Interviewer: The target is a DUF2384 domain-containing protein from Pseudomonadaceae: MRKKPSVRKQSVPLSSGQYNKVLERAISVFGNQKLAEEWLGRPCRYFNGEMPSAIITDPVGLQAVEAYLQRIEHGVYQ

The starting nanobody, numbered sequentially along its chain, is: QLQLVESGGGLVQAGGSMRLSCAASRNLDGVRVGWHRQAPGKQRELVAKIYYDATGYADSVKGRFTISRDNTKNTVYLQMNSLKVEDTAVYYCAALDLETDEGYWGQGTQVTVSS

This is the structural model for those sequences.
């Protein structure tokens, strides 16, 4: 029984296709699937201590991770 | 702070070989290292990268260049074979800390390929 109202931005559930697209780009950046998956599951200071895999379940987080991967794929560093 | 020092550049005839070294001031765990080059009047381009044992190359150098690392010396190498005049450039070692998105650059080393 829950009585508390909740006002939150809706998050879109992450489809396997969206996860696979992020993974594919991460593989290109990090060199293989093992390293890409390790990065996706590692807390990262750039993402405020969150795992990339945890934040891509939210559309804003997904965009942030994809933008980060696209930028570093071509050697653009901040 | 991460410091990078390149060495090994110089003059070489076309068809020849040269090895560049990039010595890092600390271990490279979690750090992606890349070799970039910049020819006069052109933009700097990434030609090879290494993260742990995974490597990647630009199409223009595949099959001719090999990137490798020696973790006991905190050093990354670029072996350049079958060199062409168009490979003439200043070569820079760059490191990216993938947790913090902090980037570090070496001073560059000149490679000149004569025909």
């Amino acid at each position: 029984m829950r009585k508390k109202p909740s006002v939150r931005k809706q998050s879109v559930p992450l489809s396997s296709g969206q996860y696979n697209k992020v993974l594919e780009r991460a593989i290109s950046v990090f060199g293989n699937q093992k390293l890409a998956e390790e990065w996706l599951g590692r807390p990262c200071r750039y993402f405020n201590g969150e795992m990339p895999s945890a934040i891509i379940t939210d559309p804003v987080g997904l965009q942030a991770v994809e933008a980060y991967l696209q930028r570093i794929e071509h050697g653009v560093y901040q | 702070q991460l410091q990078l020092v390149e060495s090994g550049g110089g003059l070489v005839q076309a068809g020849g070989s040269m090895r560049l070294s990039c010595a890092a001031s600390r271990n490279l765990d979690g750090v992606r290292v890349g070799w970039h080059r910049q020819a006069p009047g052109k933009q700097r381009e990434l030609v090879a990268k290494i993260y742990y044992d995974a490597t990647g190359y630009a199409d223009s150098v595949k099959g001719r260049f090999t990137i490798s690392r020696d973790n006991t010396k905190n050093t990354v190498y670029l072996q350049m074979n079958s060199l062409k005049v168009e490979d003439t450039a200043v070569y820079y070692c760059a490191a990216l800390d993938l947790e913090t998105d902090e980037g570090y650059w070496g001073q560059g080393t000149q490679v000149t390929v004569s025909s």

Every structure and outcome here is a computer prediction, with no laboratory measurement behind it.

Is binding to the target preserved in the A54L/E99I design?

Designer: No, predicted binding is greatly reduced. Originally, binder Ala54 rests against target Gly31, while binder Glu99 forms a salt bridge with target Arg45. Leucine may be too bulky and isoleucine cannot pair charges, but with no reliable pose, the cause is uncertain. The starting design stays.

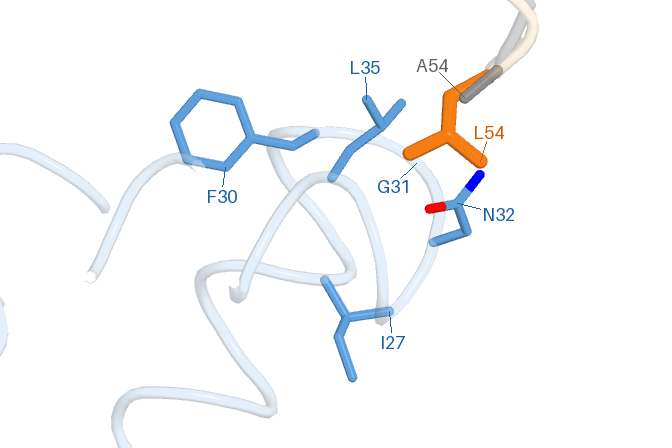
A54L is overlaid on the earlier pose near target Phe30, Gly31 and Leu35, with the old side chain gray, the new one orange and target residues blue. Throughout, dashed lines are the polar contacts of just the one model drawn; the text follows the consensus of the predictions, so the two can differ.

Interviewer: Does Y51M/E99M make this a better or a worse binder?

Designer: A worse binder, by prediction. Binder Tyr51 had its ring against target Phe30 and Leu35. The flexible methionines supply neither that ring nor the charge of binder Glu99. Either loss could matter, though the new contacts are unresolved.

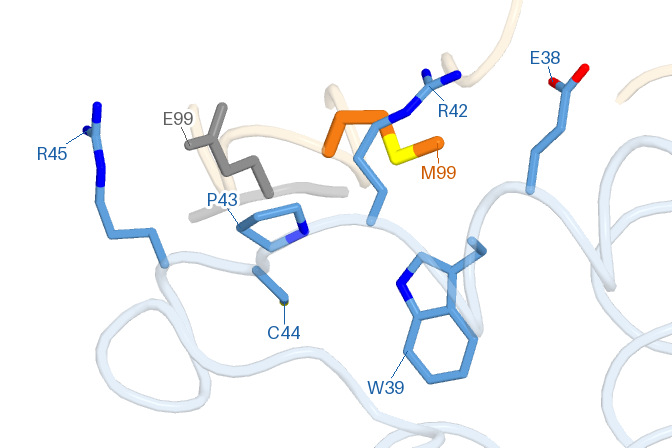
E99M is shown with target Trp39, Arg42 and Arg45.

Interviewer: Verdict on R32S/Y52F?

Designer: Detrimental, as modelled. Binder Arg32 hydrogen-bonded to target Tyr77 and the Ile72 backbone, and binder Tyr52 lay against target Leu35. Serine probably cannot reach as far as arginine, and phenylalanine lacks tyrosine's hydroxyl, but no dependable pose shows what follows.

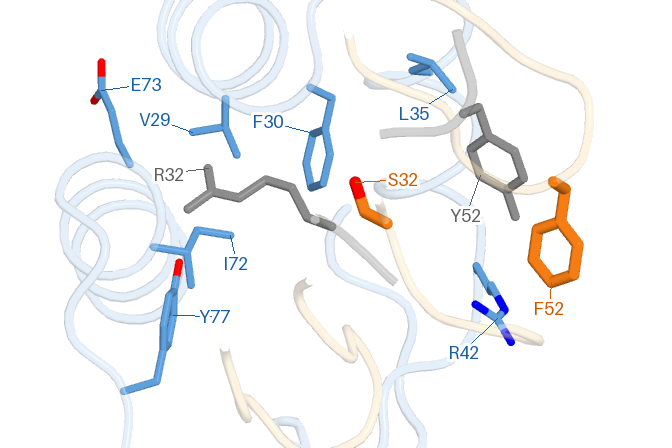
R32S/Y52F is shown with target Leu35, Ile72 and Tyr77.

Interviewer: Describe the change in predicted affinity from D101Q/G103I.

Designer: Predicted affinity falls. Binder Asp101 contacted target Tyr46, Tyr68 and Gln78 and paired with Arg71, while binder Gly103 only grazed target Tyr77 and Gln78. Glutamine removes the charge and isoleucine may crowd the site, although the binder's placement is uncertain.

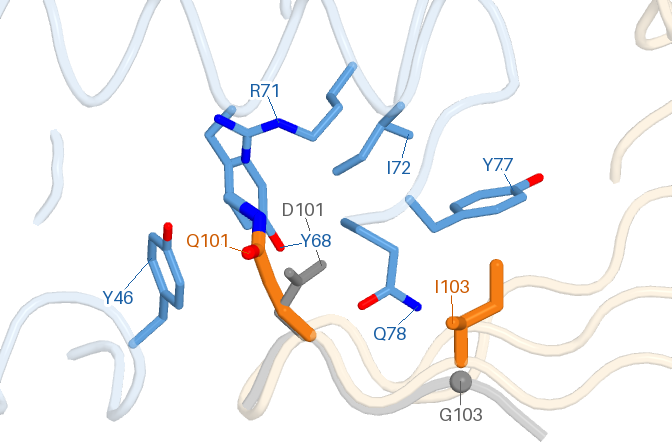
D101Q/G103I appears among target Tyr46, Tyr68, Arg71 and Tyr77.

Interviewer: Tell me whether G103A affects binding.

Designer: It seems to: predicted binding improves. Ala103, in the binder's CDR3 loop, now sits against target Tyr77, and binder framework residue His36 gains contact with the same ring. A methyl group apparently fills space that glycine left empty. This becomes the best design so far.

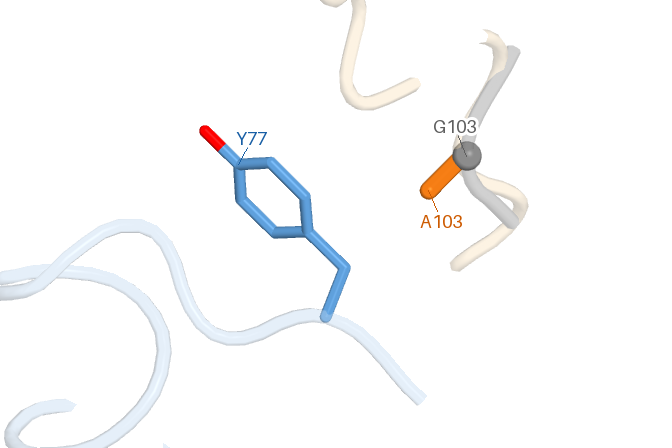
G103A is shown beside target Tyr77.

Interviewer: Is the interaction likely to be reinforced by adding R32I/Y51W/D101I?

Designer: No, it is predicted to be severely undermined. The binder gives up the hydrogen-bonding side chain of Arg32, enlarges the ring facing target Phe30 and Leu35, and loses the aspartate beside target Tyr46 and Tyr68. No trustworthy pose emerges, and the effects cannot be separated.

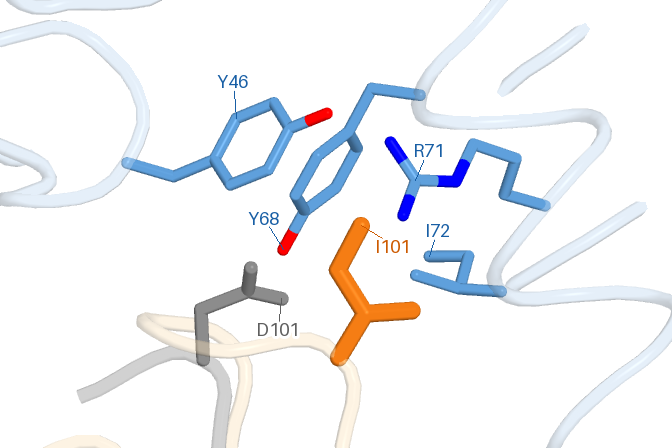
D101I is shown with target Tyr46, Tyr68 and Arg71.

Interviewer: Is binding preserved with Y51F/A54S?

Designer: No, predicted binding drops sharply. In the binder's CDR2 loop, position 51 loses a hydroxyl near target Phe30 and Leu35, and position 54 gains one beside target Gly31. The earlier contacts don't explain so large an effect, and the new ones are unclear.

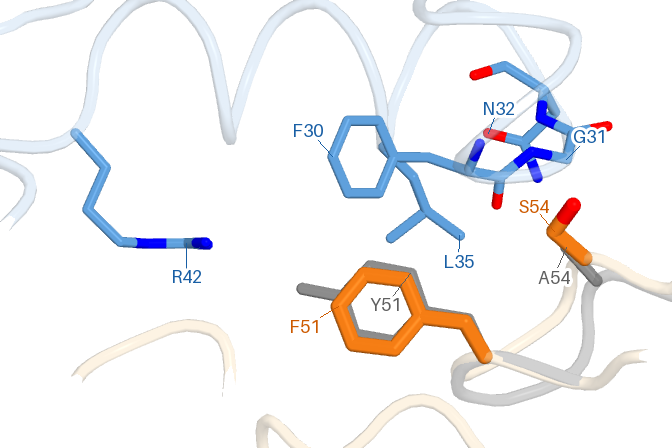
Y51F/A54S is overlaid on the earlier pose beside target Phe30, Gly31 and Leu35.

Interviewer: Would R32A/Y51Q/L96D give a better or a worse binder?

Designer: A far worse one, according to the prediction. Binder Leu96 covered target Ile72 and Tyr77, a nonpolar patch where burying a charge should be costly. The binder also loses the reach of Arg32 and the ring of Tyr51, and it cannot be placed reliably, so no single mutation takes the blame.

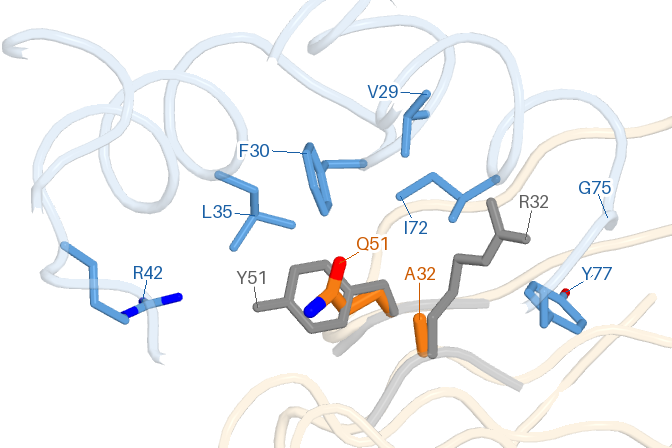
R32A and Y51Q are overlaid on the earlier pose near target Phe30, Leu35, Ile72 and Tyr77.

Interviewer: Verdict on L96D/E102T?

Designer: Detrimental to predicted binding. Binder residue 96 leaves target Ile72 and Tyr77 for Gly75 and Val76, hydrogen-bonding to the latter's backbone. The pose shifts, and binder Arg32 and His36 lose hydrogen bonds to target Tyr77. Binder position 102 has no consistent contact either way, so the aspartate is the likelier cause, though unproven.

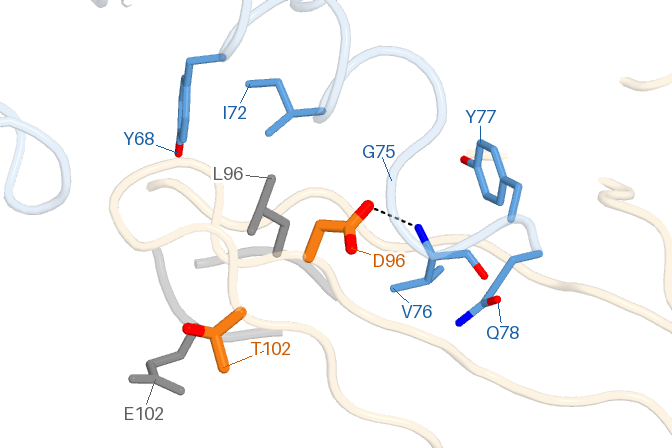
L96D/E102T appears with target Ile72, Gly75, Val76 and Tyr77.

Interviewer: How does predicted affinity change with R32L/L98V?

Designer: Predicted affinity rises greatly. Binder Leu98 touched target Phe30; valine keeps that contact, adds target Trp39, and hydrogen-bonds through its backbone to Trp39 and Tyr68. Binder Leu32 gives up arginine's hydrogen bonds and merely brushes target Val29 and Tyr77, while binder Lys49 gains a hydrogen bond to the Val29 backbone. Shorter side chains may let the loops settle closer, but the credit belongs to the pair. Both join G103A in the best design so far.

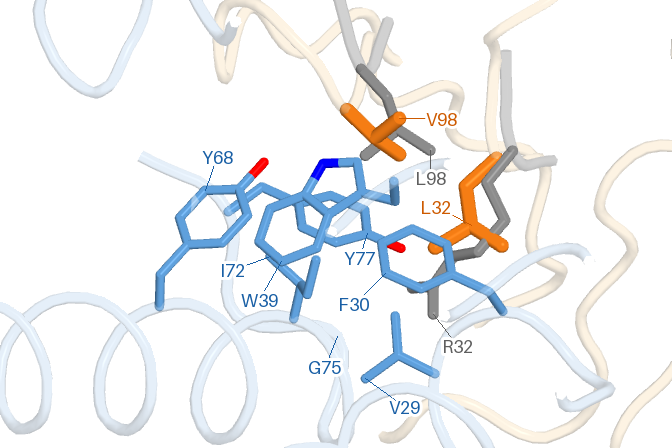
R32L/L98V is shown with target Val29, Phe30, Trp39, Tyr68 and Tyr77.

Interviewer: Tell me whether L96F/V98A/E99Y affects binding.

Designer: It appears to: modelled binding improves. In CDR3, binder Phe96 still covers target Ile72 and Tyr77. Binder Ala98 stays against target Phe30 and Trp39, keeping its backbone bond to Trp39 but not Tyr68, which now bonds to binder Asp101. Binder Tyr99 trades contact with target Cys44 for Trp39 and Arg42, retaining the backbone bond to Arg45 but not Tyr46.

Aromatic rings suit tryptophan and arginine neighbours, which may outweigh losing binder Asp101's salt bridge to target Arg71 and binder Ala94's contact with target Tyr77. All three mutations carry forward.

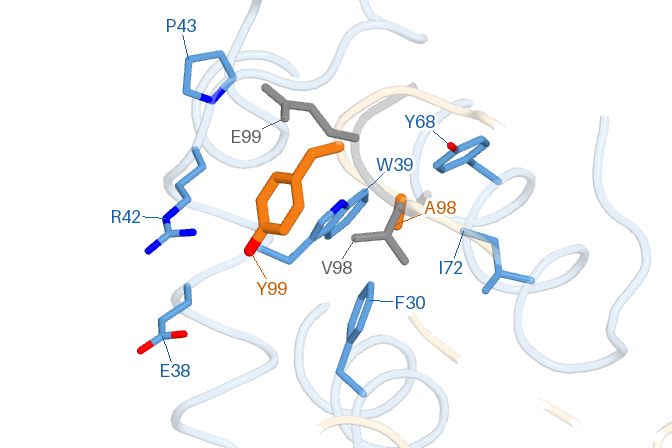
V98A and E99Y appear with target Phe30, Trp39 and Arg42.

Interviewer: Is Y51L likely to reinforce the interaction?

Designer: No, it is expected to undermine it badly. Binder Tyr51 lay on target Phe30 and Leu35, whereas leucine meets target Gln63 and Ala64 in a shifted pose. As a lone mutation, it suggests that hydrophobicity is not enough here and that tyrosine helps hold the binder in position.

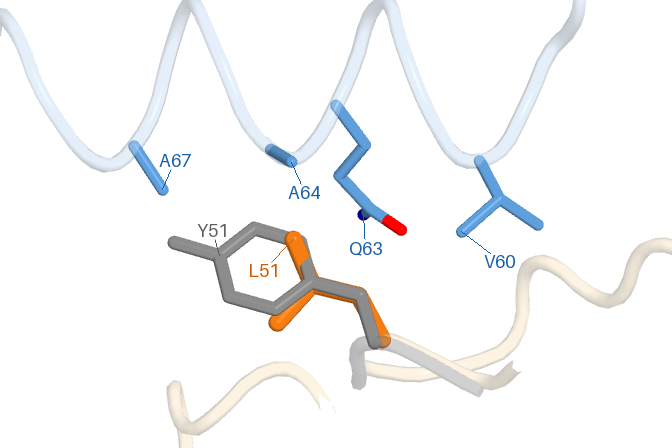
Y51L is shown near target Gln63 and Ala64, with the old binder overlaid on the new pose.

Interviewer: Does the L32F/D101Y design preserve binding?

Designer: No, computed binding is much weaker. Binder Phe32 presses on target Val29, Phe30 and Ile72, where leucine made little contact. Binder Tyr101 stays beside target Tyr46 and Tyr68 but loses aspartate's hydrogen bond. Binder Lys49 also loses its bond to target Ser28, and binder His36 and Ala98 lose packing against target Gly75 and Trp39, respectively. The added bulk may disturb the surrounding fit despite some new contacts.

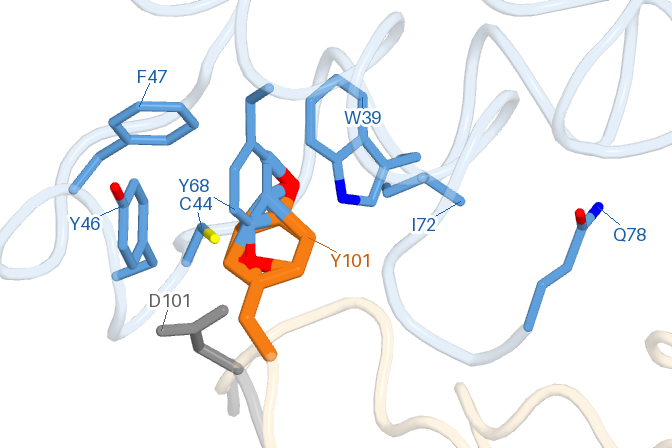
D101Y is shown with target Tyr46, Tyr68 and Gln78.

Interviewer: Can you assess whether F96Y/A98Y/Y99W makes a better or a worse binder?

Designer: A much worse binder, as predicted. Binder Tyr98 lies against target Val29, Phe30 and Ile72, losing alanine's packing and backbone bond with Trp39. Binder Tyr96 gains a hydrogen bond to target Tyr68 as binder Asp101 loses contact with it. Binder Trp99 keeps tyrosine's contacts, so crowding at 96 or 98 seems the likelier problem.

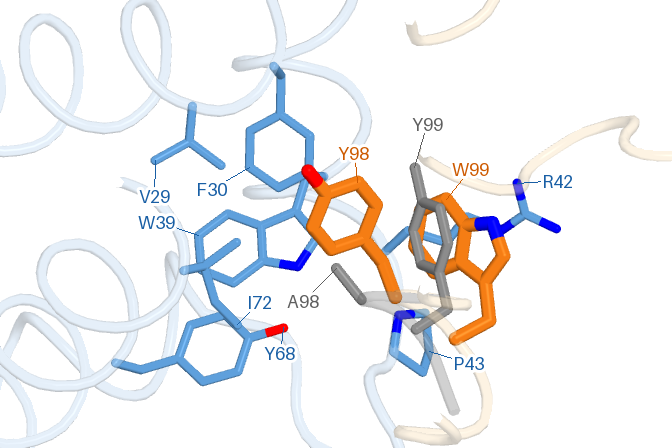
A98Y and Y99W appear among target Val29, Phe30, Trp39 and Arg42.

Interviewer: Verdict on L32E/A54L/A98L?

Designer: Strongly detrimental in the prediction. Binder position 32 brings a charge near nonpolar target Val29 and Ile72, and leucines replace the alanines facing target Gly31 and the Phe30 and Trp39 rings. A buried charge or crowding is plausible, but there is no credible pose to check.

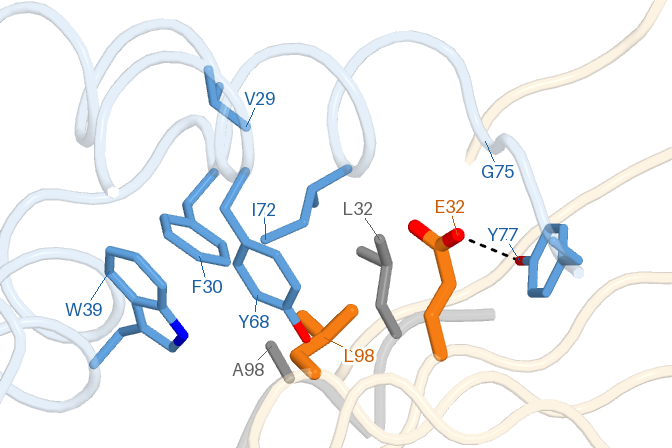
L32E and A98L are shown with target Val29, Phe30, Trp39 and Ile72.

Interviewer: Describe what Y52R/Y99F/A103E does to predicted affinity.

Designer: Predicted affinity falls. Binder Arg52 keeps contact with target Leu35 and pairs with Glu38, but sits near the like-charged Arg42. Binder Phe99 retains tyrosine's contacts. Binder residue 103 moves from target Tyr77 to Val76, and binder Phe96 also loses Tyr77, though other residues meet it. Repulsion or this rearranged packing may cost more than the salt bridge returns.

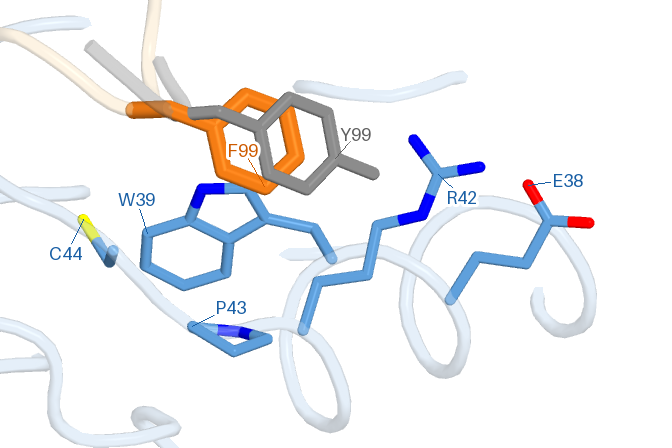
Y99F is shown with target Glu38, Trp39 and Arg42.

Interviewer: Which design is best overall?

Designer: The one carrying R32L/L96F/L98A/E99Y/G103A, predicted to bind far better than the start, with a confidently modelled interface: QLQLVESGGGLVQAGGSMRLSCAASRNLDGVLVGWHRQAPGKQRELVAKIYYDATGYADSVKGRFTISRDNTKNTVYLQMNSLKVEDTAVYYCAAFDAYTDEAYWGQGTQVTVSS

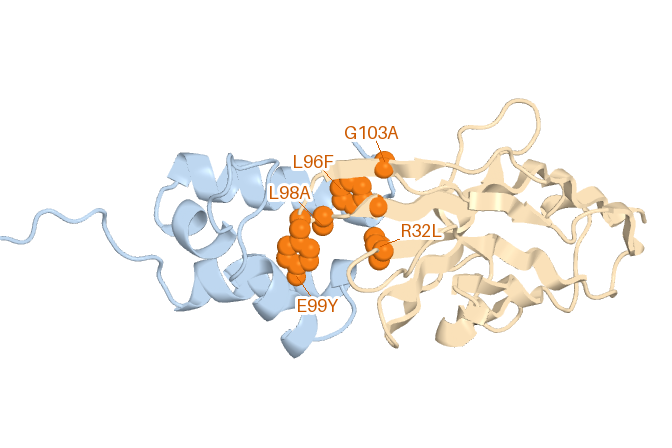
The final complex has the target in pale blue and the binder in pale orange, with side chains that differ from the start as orange spheres.

Interviewer: What does this target want from a binder?

Designer: The predictions favor close packing around target Tyr77, supplied by binder Phe96, a small Ala103, and framework His36 and Trp105. They favor a small nonpolar residue at binder 98, whose backbone bonds to target Trp39, and accommodate an aromatic at binder 99 against target Trp39 and Arg42, with its backbone paired to Arg45. Binder Asp101 suits target Tyr46 and Tyr68, although it was never changed alone.

In CDR2, they favor keeping binder Tyr51 on target Phe30 and Leu35, since every design replacing it fares worse. Alongside it, binder Tyr52 meets target Leu35, binder Ala54 fits against target Gly31, and binder Lys49 bonds to the target backbone at Ser28 and Val29.

On the binder, they lean against bulk at 54 and 98, acidic residues at 96 and 103, and phenylalanine or glutamate in place of Leu32. Those cautions come from combined mutations, so they are less certain than the preferences for Tyr51 over leucine and Ala103 over glycine.